# Nanobody variants against a Deinococcus glutaredoxin family protein

Target, a glutaredoxin family protein from Deinococcus: MTQQPIRMYSTSWCPDCRAAKMALDKKGIAYQEINIEEQPDAAEYVMSVNGGRRSVPTLQYGDTAASLSGFSIVKLNDFLGKAGLA

Starting nanobody, numbered sequentially rather than by an antibody scheme: EVQLVESGGGLVQPGGSLRLSCAASGRLDELILMAWYRQAPGKGRELVAGITIGGKTLYADSVKGRFTISRDNAKNTLYLQMNSLRPEDTAVYYCAALLVDPAPPSEKVVKPKRYWGQGTLVTVSS

A model of the two together, with the target as the first chain:
Amino acid sequence: MTQQPIRMYSTSWCPDCRAAKMALDKKGIAYQEINIEEQPDAAEYVMSVNGGRRSVPTLQYGDTAASLSGFSIVKLNDFLGKAGLA
Amino acid sequence: EVQLVESGGGLVQPGGSLRLSCAASGRLDELILMAWYRQAPGKGRELVAGITIGGKTLYADSVKGRFTISRDNAKNTLYLQMNSLRPEDTAVYYCAALLVDPAPPSEKVVKPKRYWGQGTLVTVSS
């Protein structure tokens, strides 16, 4: 069974998304990006996991998801821990 | 290569209930979300309810408190329990699934793909 990658739901104008990408790159953690501006269906996912808000960046690993809007390394580490990746 | 087959539509009186089912088959290993949409005559297709693979739900304001979306992971079947039906709920109801096609980890940007069923007609009338 191939482990799916972390997915980041983002927009083009998103400083927190850039910060999250840089932090993941520094940790050597692979991810795939889905731009929700061009994929309205993916925005529905983001809203579903964020109580109706289009909060970006939102990370997904399997059935674990969290918004990292207002980015900090503490939030990233918390997500990684909950996803079983840290 | 994803197939979605809806069932459970029919004629019901106002205030009644119906339960829609959607059997999903094919390549579902990258499923993100399943949802119900509806399209009334002469109108656009609108989201009714969605559920993520992690169980988080989203409802249109017009159906909150009356409709419940659920999913049986073991059977890959999506449900919509519709209670307190109104004539305004008359529409063709469509099951949809959102998946990401498999890609190597080196592929940095991916696009999800949405698949549709054929629809099932719900008529709420005296």
């Amino acid at each position: 069974m191939t482990q799916q990658p972390i997915r980041m739901y983002s927009t083009s104008w998103c400083p927190d998304c850039r910060a999250a990408k840089m932090a993941l790159d520094k940790k050597g953690i692979a991810y795939q990006e889905i731009n929700i501006e061009e994929q309205p269906d993916a925005a529905e996912y983001v809203m579903s996991v964020n109580g109706g808000r289009r909060s970006v960046p939102t990370l997904q690993y399997g059935d674990t998801a969290a918004s990292l809007s207002g980015f900090s390394i503490v939030k990233l580490n918390d997500f990684l821990g909950k996803a079983g990746l840290a | 290569e994803v197939q979605l087959v809806e069932s459970g539509g029919g004629l019901v009186q106002p205030g009644g209930s119906l339960r829609l089912s959607c059997a999903a088959s094919g390549r579902l290993d990258e499923l993100i979300l399943m949802a119900w949409y509806r399209q009334a005559p002469g109108k656009g297709r609108e989201l009714v309810a969605g559920i993520t693979i992690g169980g988080k739900t989203l409802y249109a304001d017009s159906v909150k408190g009356r409709f419940t979306i659920s999913r049986d992971n073991a059977k890959n079947t999506l449900y919509l329990q519709m209670n307190s039906l109104r004539p305004e709920d008359t529409a063709v109801y469509y099951c949809a699934a959102l998946l990401v096609d498999p890609a190597p980890p080196s592929e940095k940007v991916v696009k999800p793909k949405r698949y549709w069923g054929q629809g099932t007609l719900v008529t709420v009338s005296s």

All structures and binding effects here are computed predictions, and none was measured in an experiment.

## CDR3 along the target's strand

The first trial was V110K, and predicted binding fell sharply. In the binder's CDR3, Val110 had rested against target Gln32 and Ile34 while pairing its backbone with target Glu33. With lysine, the binder could not be placed reliably, probably because a charge suits this partly hydrophobic spot poorly. The starting design remained the running best.

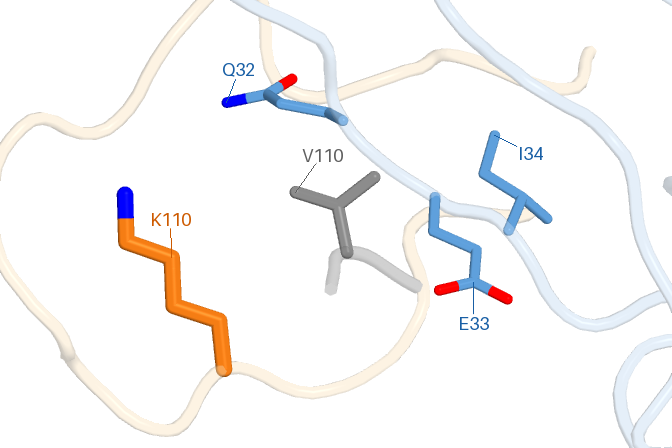
V110K laid onto the earlier design's pose, with the old side chain gray, the new one orange and target Gln32, Glu33 and Ile34 blue. Throughout, dashed lines are the polar contacts of just the one model drawn; the discussion ignores those that don't recur across predictions.

P105M, also in CDR3, was expected to raise affinity. The proline had made no steady contact, whereas methionine reached target Pro5, Ala30, Tyr31 and Gln32. Its long, flexible side chain likely covered surface that the compact ring could not. This variant became the running best.

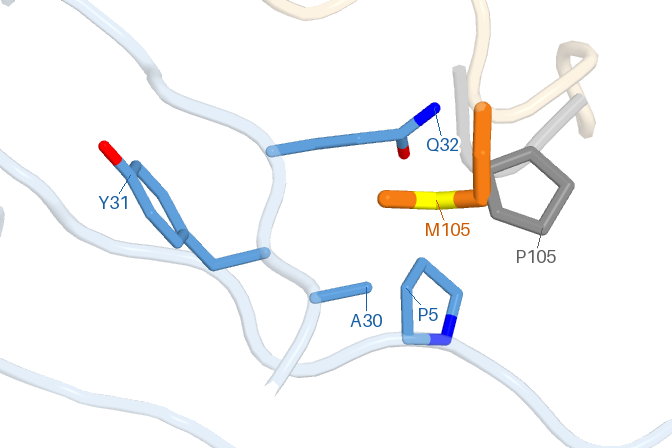
P105M beside target Pro5, Ala30, Tyr31 and Gln32.

## CDR2, CDR1 and the middle of CDR3

Following T52Y, the modelled complex was far less stable. Binder Thr52 in CDR2 had sat against Tyr45 and Val49 on the target's helix, and the variant had no dependable binding pose. An aromatic ring may simply be too large there, and threonine stayed.

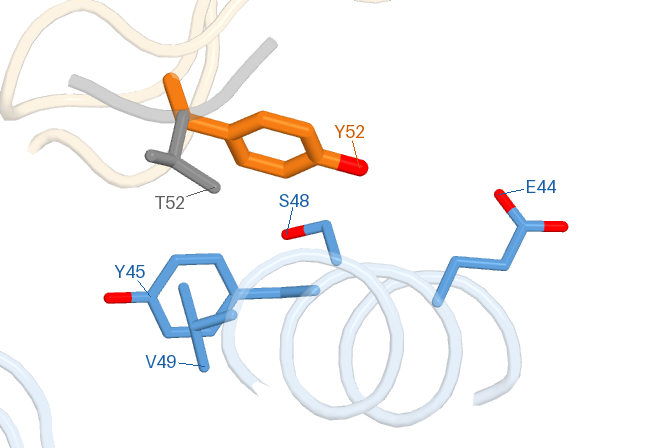
T52Y with target Glu44, Tyr45, Ser48 and Val49.

With E30D+V109K in place, the binder was predicted to bind better. In CDR1, Glu30's salt bridge to target Arg7 gave way to a hydrogen bond from the shorter Asp30 to target Gln4. Binder position 109 in CDR3 only grazed target Glu33, before and after. Elsewhere, binder Thr52 gained contact with target Ser48, and binder Val100 with target Ile34. Neither change could be credited alone, and both were carried forward.

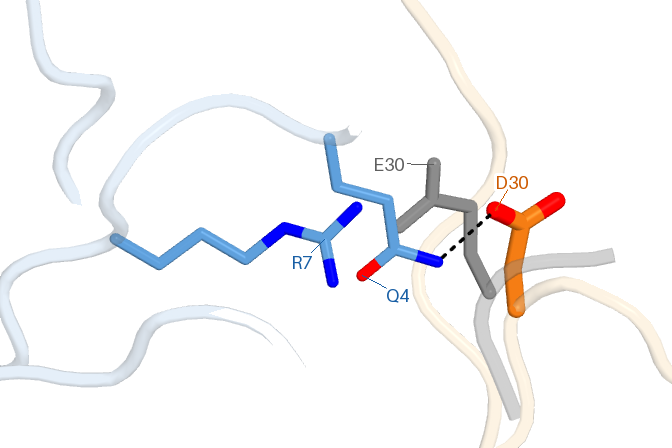
E30D near target Gln4 and Arg7.

## CDR3 from strand to helix, and neighbouring CDR2

The model indicated that K111A weakened the interface. Binder Lys111 had lain against Gln39 in a target loop, which alanine hardly reached. The long hydrocarbon stem of lysine probably supplied useful packing, and it was kept.

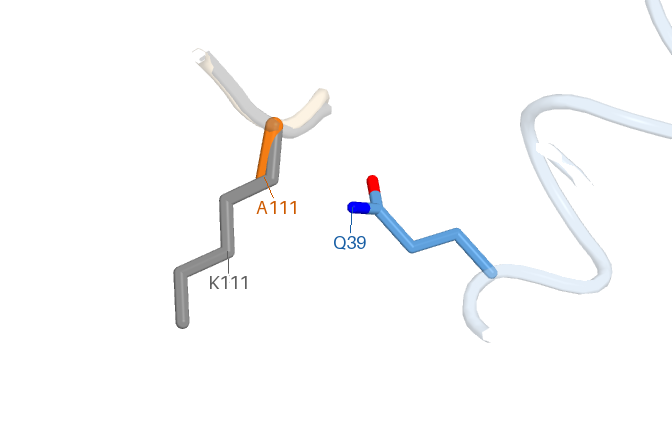
K111A next to target Gln39.

Next came P104L, and computed binding dropped steeply. The backbone of binder Pro104 had hydrogen-bonded to target Gln32, which leucine merely brushed. Binder Val100 lost target Ile34 and binder Met105 lost target Ala30, although binder Asp30 gained a salt bridge to target Arg7 and binder Pro112 met target Ile34. Proline, which stayed, may hold CDR3 in a shape that fits the target.

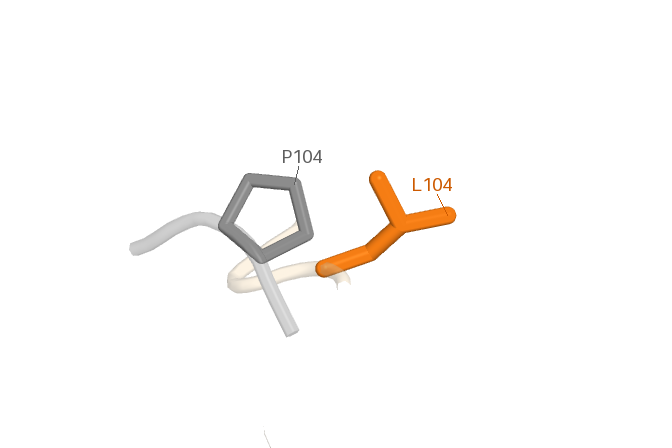
P104L, with no target residue close enough to be drawn.

T52F+K111E was expected to lower affinity greatly. Binder Thr52 had touched target Tyr45, Ser48 and Val49, and binder Lys111 target Gln39, but the variant gave no trustworthy pose to compare. Crowding at 52 would agree with T52Y, and glutamate at 111 might be unwelcome near the target's acidic helix. Their shares could not be separated, and neither was kept.

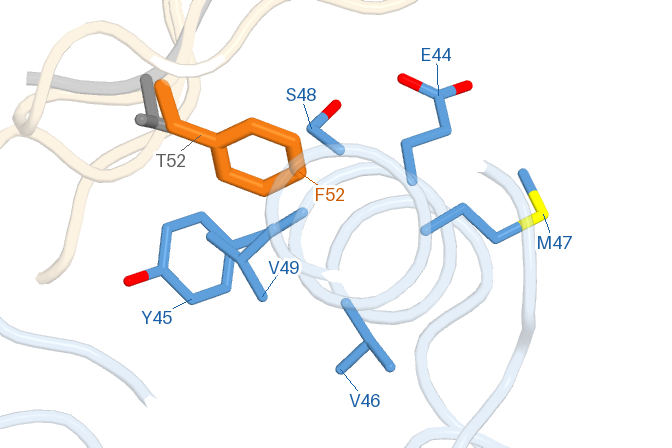
T52F laid onto the earlier design's pose, with target residues Glu44 through Val49.

After R114H, the predicted complex was much less stable. Binder Arg114 had formed salt bridges with target Asp41 and Glu44. Histidine still touched Asp41 and hydrogen-bonded to it, but the salt bridges vanished. Binder Leu33 also lost target Glu44, and contact with target Ile34 passed from binder Val100 to Pro112. A shorter, mostly neutral side chain seemed a poor match for this acidic patch, so arginine remained.

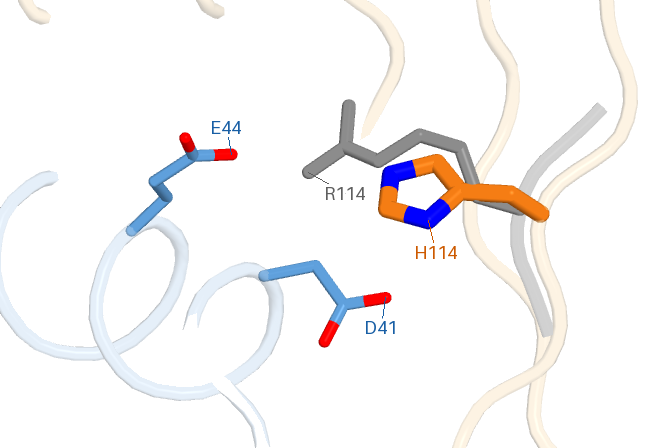
R114H facing target Asp41 and Glu44.

With P112V, the binder was modelled as binding far better. Binder Pro112 had packed only against target Gln39, while valine also reached target Ile34 and Ala42 and made a backbone hydrogen bond to Gln39. Replacing proline frees a backbone NH, which, together with the branched hydrophobic side chain, could explain the gain.

The effects spread: the backbone of binder Val110 bonded to target Gln39, binder Asp30 formed a salt bridge with target Arg7, and binder Leu58 reached target Gly52, while binder Met105 lost target Ala30. This became the running best.

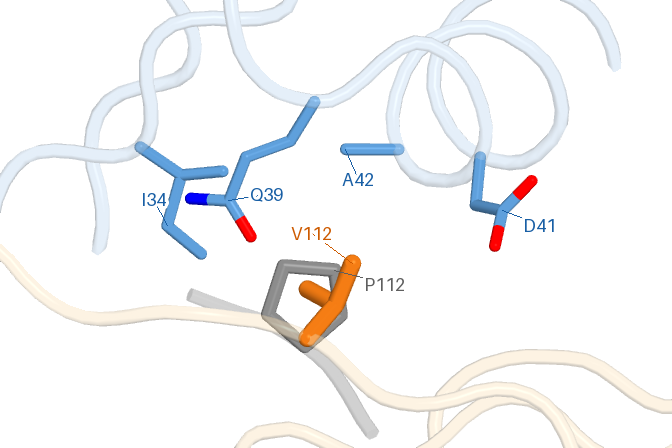
P112V among target Ile34, Gln39, Asp41 and Ala42.

According to the model, V110L left the interface about as strong. Leucine preserved valine's packing against target Gln32 and Ile34 and its backbone bonds to target Glu33 and Gln39, and it added contact with target Arg7. The site apparently accepted a slightly larger hydrophobe where it had rejected lysine, but with no gain, valine stayed.

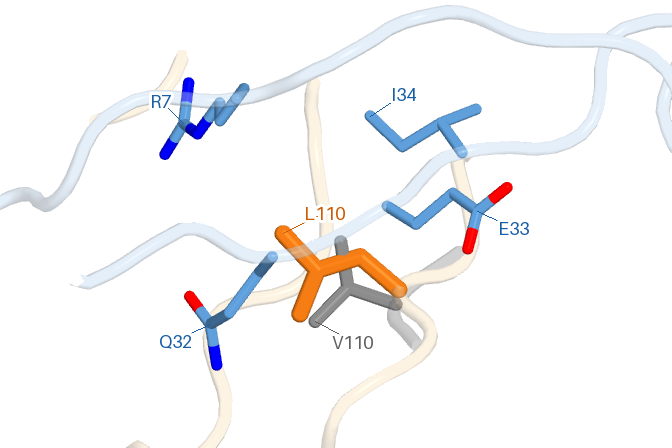
V110L with target Arg7, Gln32, Glu33 and Ile34.

## The CDR2 turn and the later part of CDR3

G54L was tried, and predicted binding dropped. Binder Gly54 had scarcely met target Asp63, whereas leucine lay against both Asp63 and Thr64. However, binder Ile53 lost target Asp63 and binder Leu58 lost target Gly52. The added bulk, or the loss of glycine's flexibility, may have shifted CDR2, and the change was discarded.

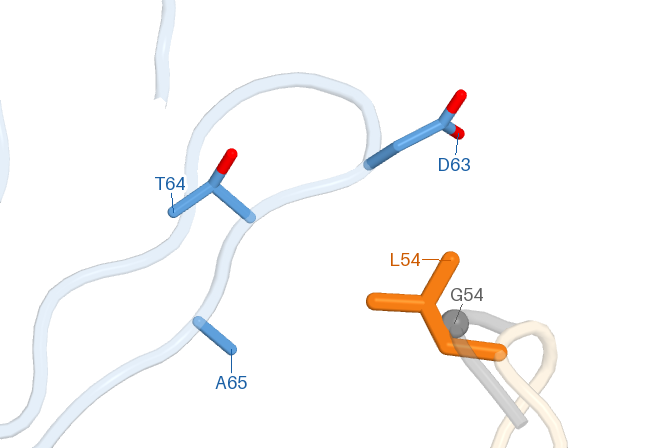
G54L beside target Asp63, Thr64 and Ala65.

K108S was expected to leave affinity about the same. At this CDR3 position, lysine and serine both made a backbone-to-backbone hydrogen bond with target Glu33, which suggested that the side chain mattered little. The running best kept lysine.

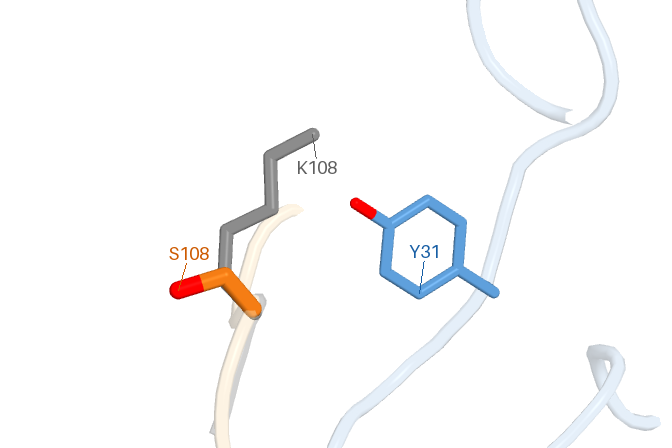
K108S near target Tyr31.

Following K111V+R114Y, the computed complex was far less stable. Binder Lys111 had leaned on target Gln39 and binder Arg114 had paired with target Asp41 and Glu44, and without them no convincing pose emerged. Losing the charge at 114 would fit R114H, but shortening 111 had also hurt, so either change could have contributed. Both were dropped.

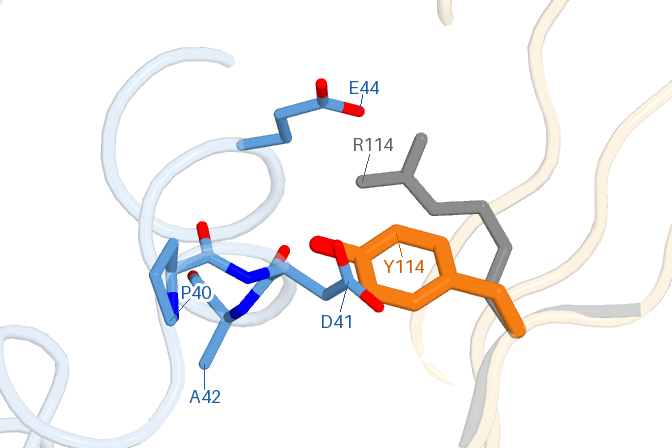
R114Y laid onto the earlier design's pose, with target Pro40, Asp41, Ala42 and Glu44.

## The target's sheet and helix faces

With V100Y in CDR3, the binder was predicted to bind worse. Valine had contacted target Arg7 and Ile34, and tyrosine kept these while adding packing and hydrogen bonds with target Tyr9 and Gln60. Yet binder Asp30 lost its salt bridge to target Arg7, binder Ile53 lost target Asp63, and binder Val112 lost target Ile34. The ring seemingly gained its contacts at the expense of the wider fit, and it was not kept.

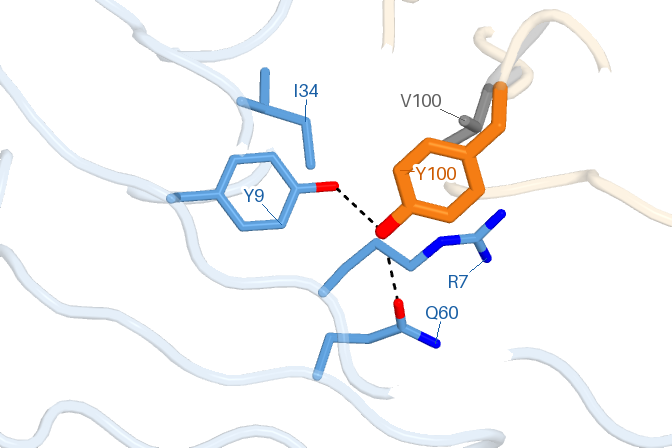
V100Y with target Arg7, Tyr9, Ile34 and Gln60.

In the model, L33Y left interface strength roughly unchanged. Binder Leu33 in CDR1 had rested on target Glu44 and Tyr45, and tyrosine added a hydrogen bond to Glu44 and contact with target Ser48. Binder Leu47 also met target Glu44, while binder Leu58 lost target Gly52. Gains and losses may have cancelled, and leucine stayed.

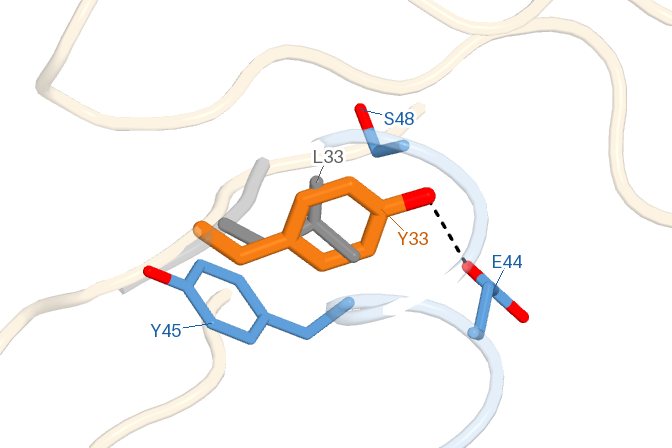
L33Y against target Glu44, Tyr45 and Ser48.

The next trial was V100W, and modelled binding fell a long way. Tryptophan retained valine's contacts with target Arg7 and Ile34, reached target Tyr9 and hydrogen-bonded to target Gln60. Meanwhile binder Leu33 lost target Tyr45 and binder Leu58 lost target Gly52. As with tyrosine, a large ring probably disturbed how the other loops sat, so valine was retained.

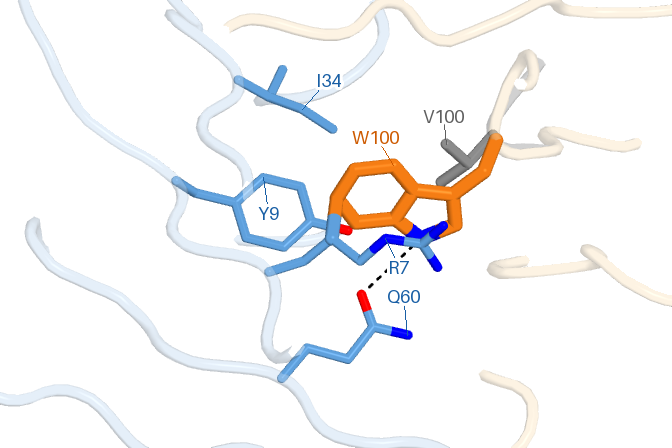
V100W with target Arg7, Tyr9, Ile34 and Gln60.

## CDR3 backbone contacts and flanking side chains

E107T was expected to leave affinity essentially intact. Both glutamate and threonine hydrogen-bonded to target Gln32 through the binder's backbone, so the negative charge appeared dispensable. The running best did not change.

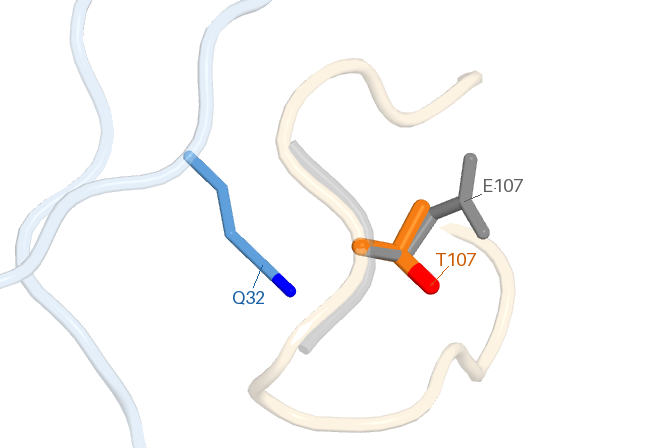
E107T next to target Gln32.

After V110I, the predicted complex was about equally stable. Isoleucine kept valine's contacts with target Gln32, Glu33, Ile34 and Gln39 and reached target Arg7, while binder Val100 lost target Ile34. Like leucine, it suggested tolerance for similar aliphatic side chains, and it was not adopted.

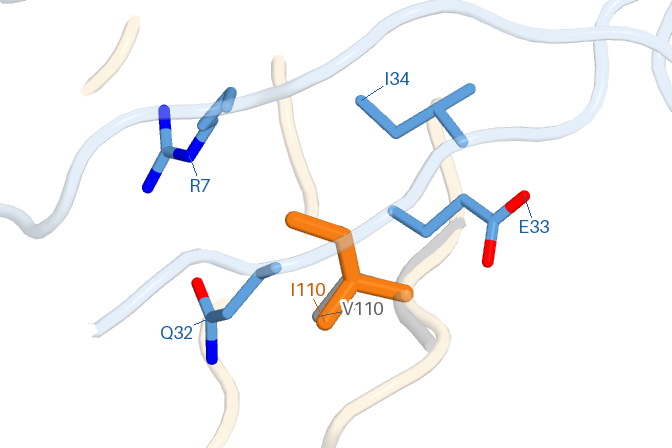
V110I with target Arg7, Gln32, Glu33 and Ile34.

With M105P+R114K in place, computed binding was much the same. Binder Met105 by then packed only against target Pro5, and the restored proline just skimmed target Gln32. Lysine at 114 preserved the salt bridges to target Asp41 and Glu44, consistent with charge being the main requirement. Methionine may have come to matter less, or the changes may have offset each other. Neither was carried forward.

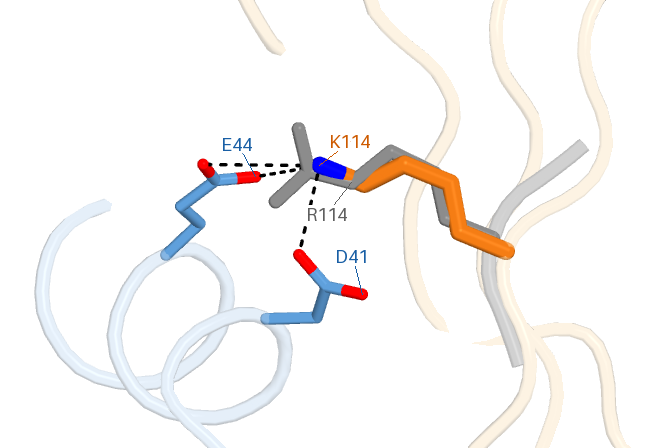
R114K facing target Asp41 and Glu44.

## The interface as a whole

The best design overall carried E30D+P105M+V109K+P112V. It was predicted to bind far better than the start, with a confidently modelled interface.

Final sequence: EVQLVESGGGLVQPGGSLRLSCAASGRLDDLILMAWYRQAPGKGRELVAGITIGGKTLYADSVKGRFTISRDNAKNTLYLQMNSLRPEDTAVYYCAALLVDPAPMSEKKVKVKRYWGQGTLVTVSS

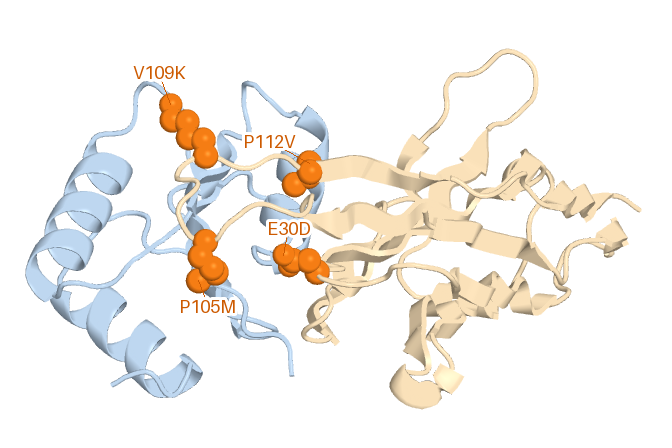
The whole final complex, with the target pale blue, the binder pale orange and the side chains that differ from the start as orange spheres.

The predictions favored a CDR3 whose backbone hydrogen-bonded to target Gln32, Glu33 and Gln39, with aliphatic side chains around target Ile34. In the binder, that meant valine at 100 and 112, and valine, leucine or isoleucine at 110. They also favored proline at 104, lysine's long side chain at 111, and a positive charge at 114 facing target Asp41 and Glu44. Binder Met105 helped when introduced, though its later value was uncertain, and Asp30 and Lys109 were supported only as a pair.

Against the target's helix, the predictions preferred the small threonine at binder position 52 and accepted leucine or tyrosine at 33. Binder positions 107 and 108, which bonded through their backbones, tolerated small polar replacements. The binder changes to avoid were lysine at 110, aromatic rings at 52 or 100, leucine at 54 or 104, alanine at 111 and loss of the charge at 114. Bulkier side chains that gained local contacts while costing others across the interface were not a dependable route to better predicted binding.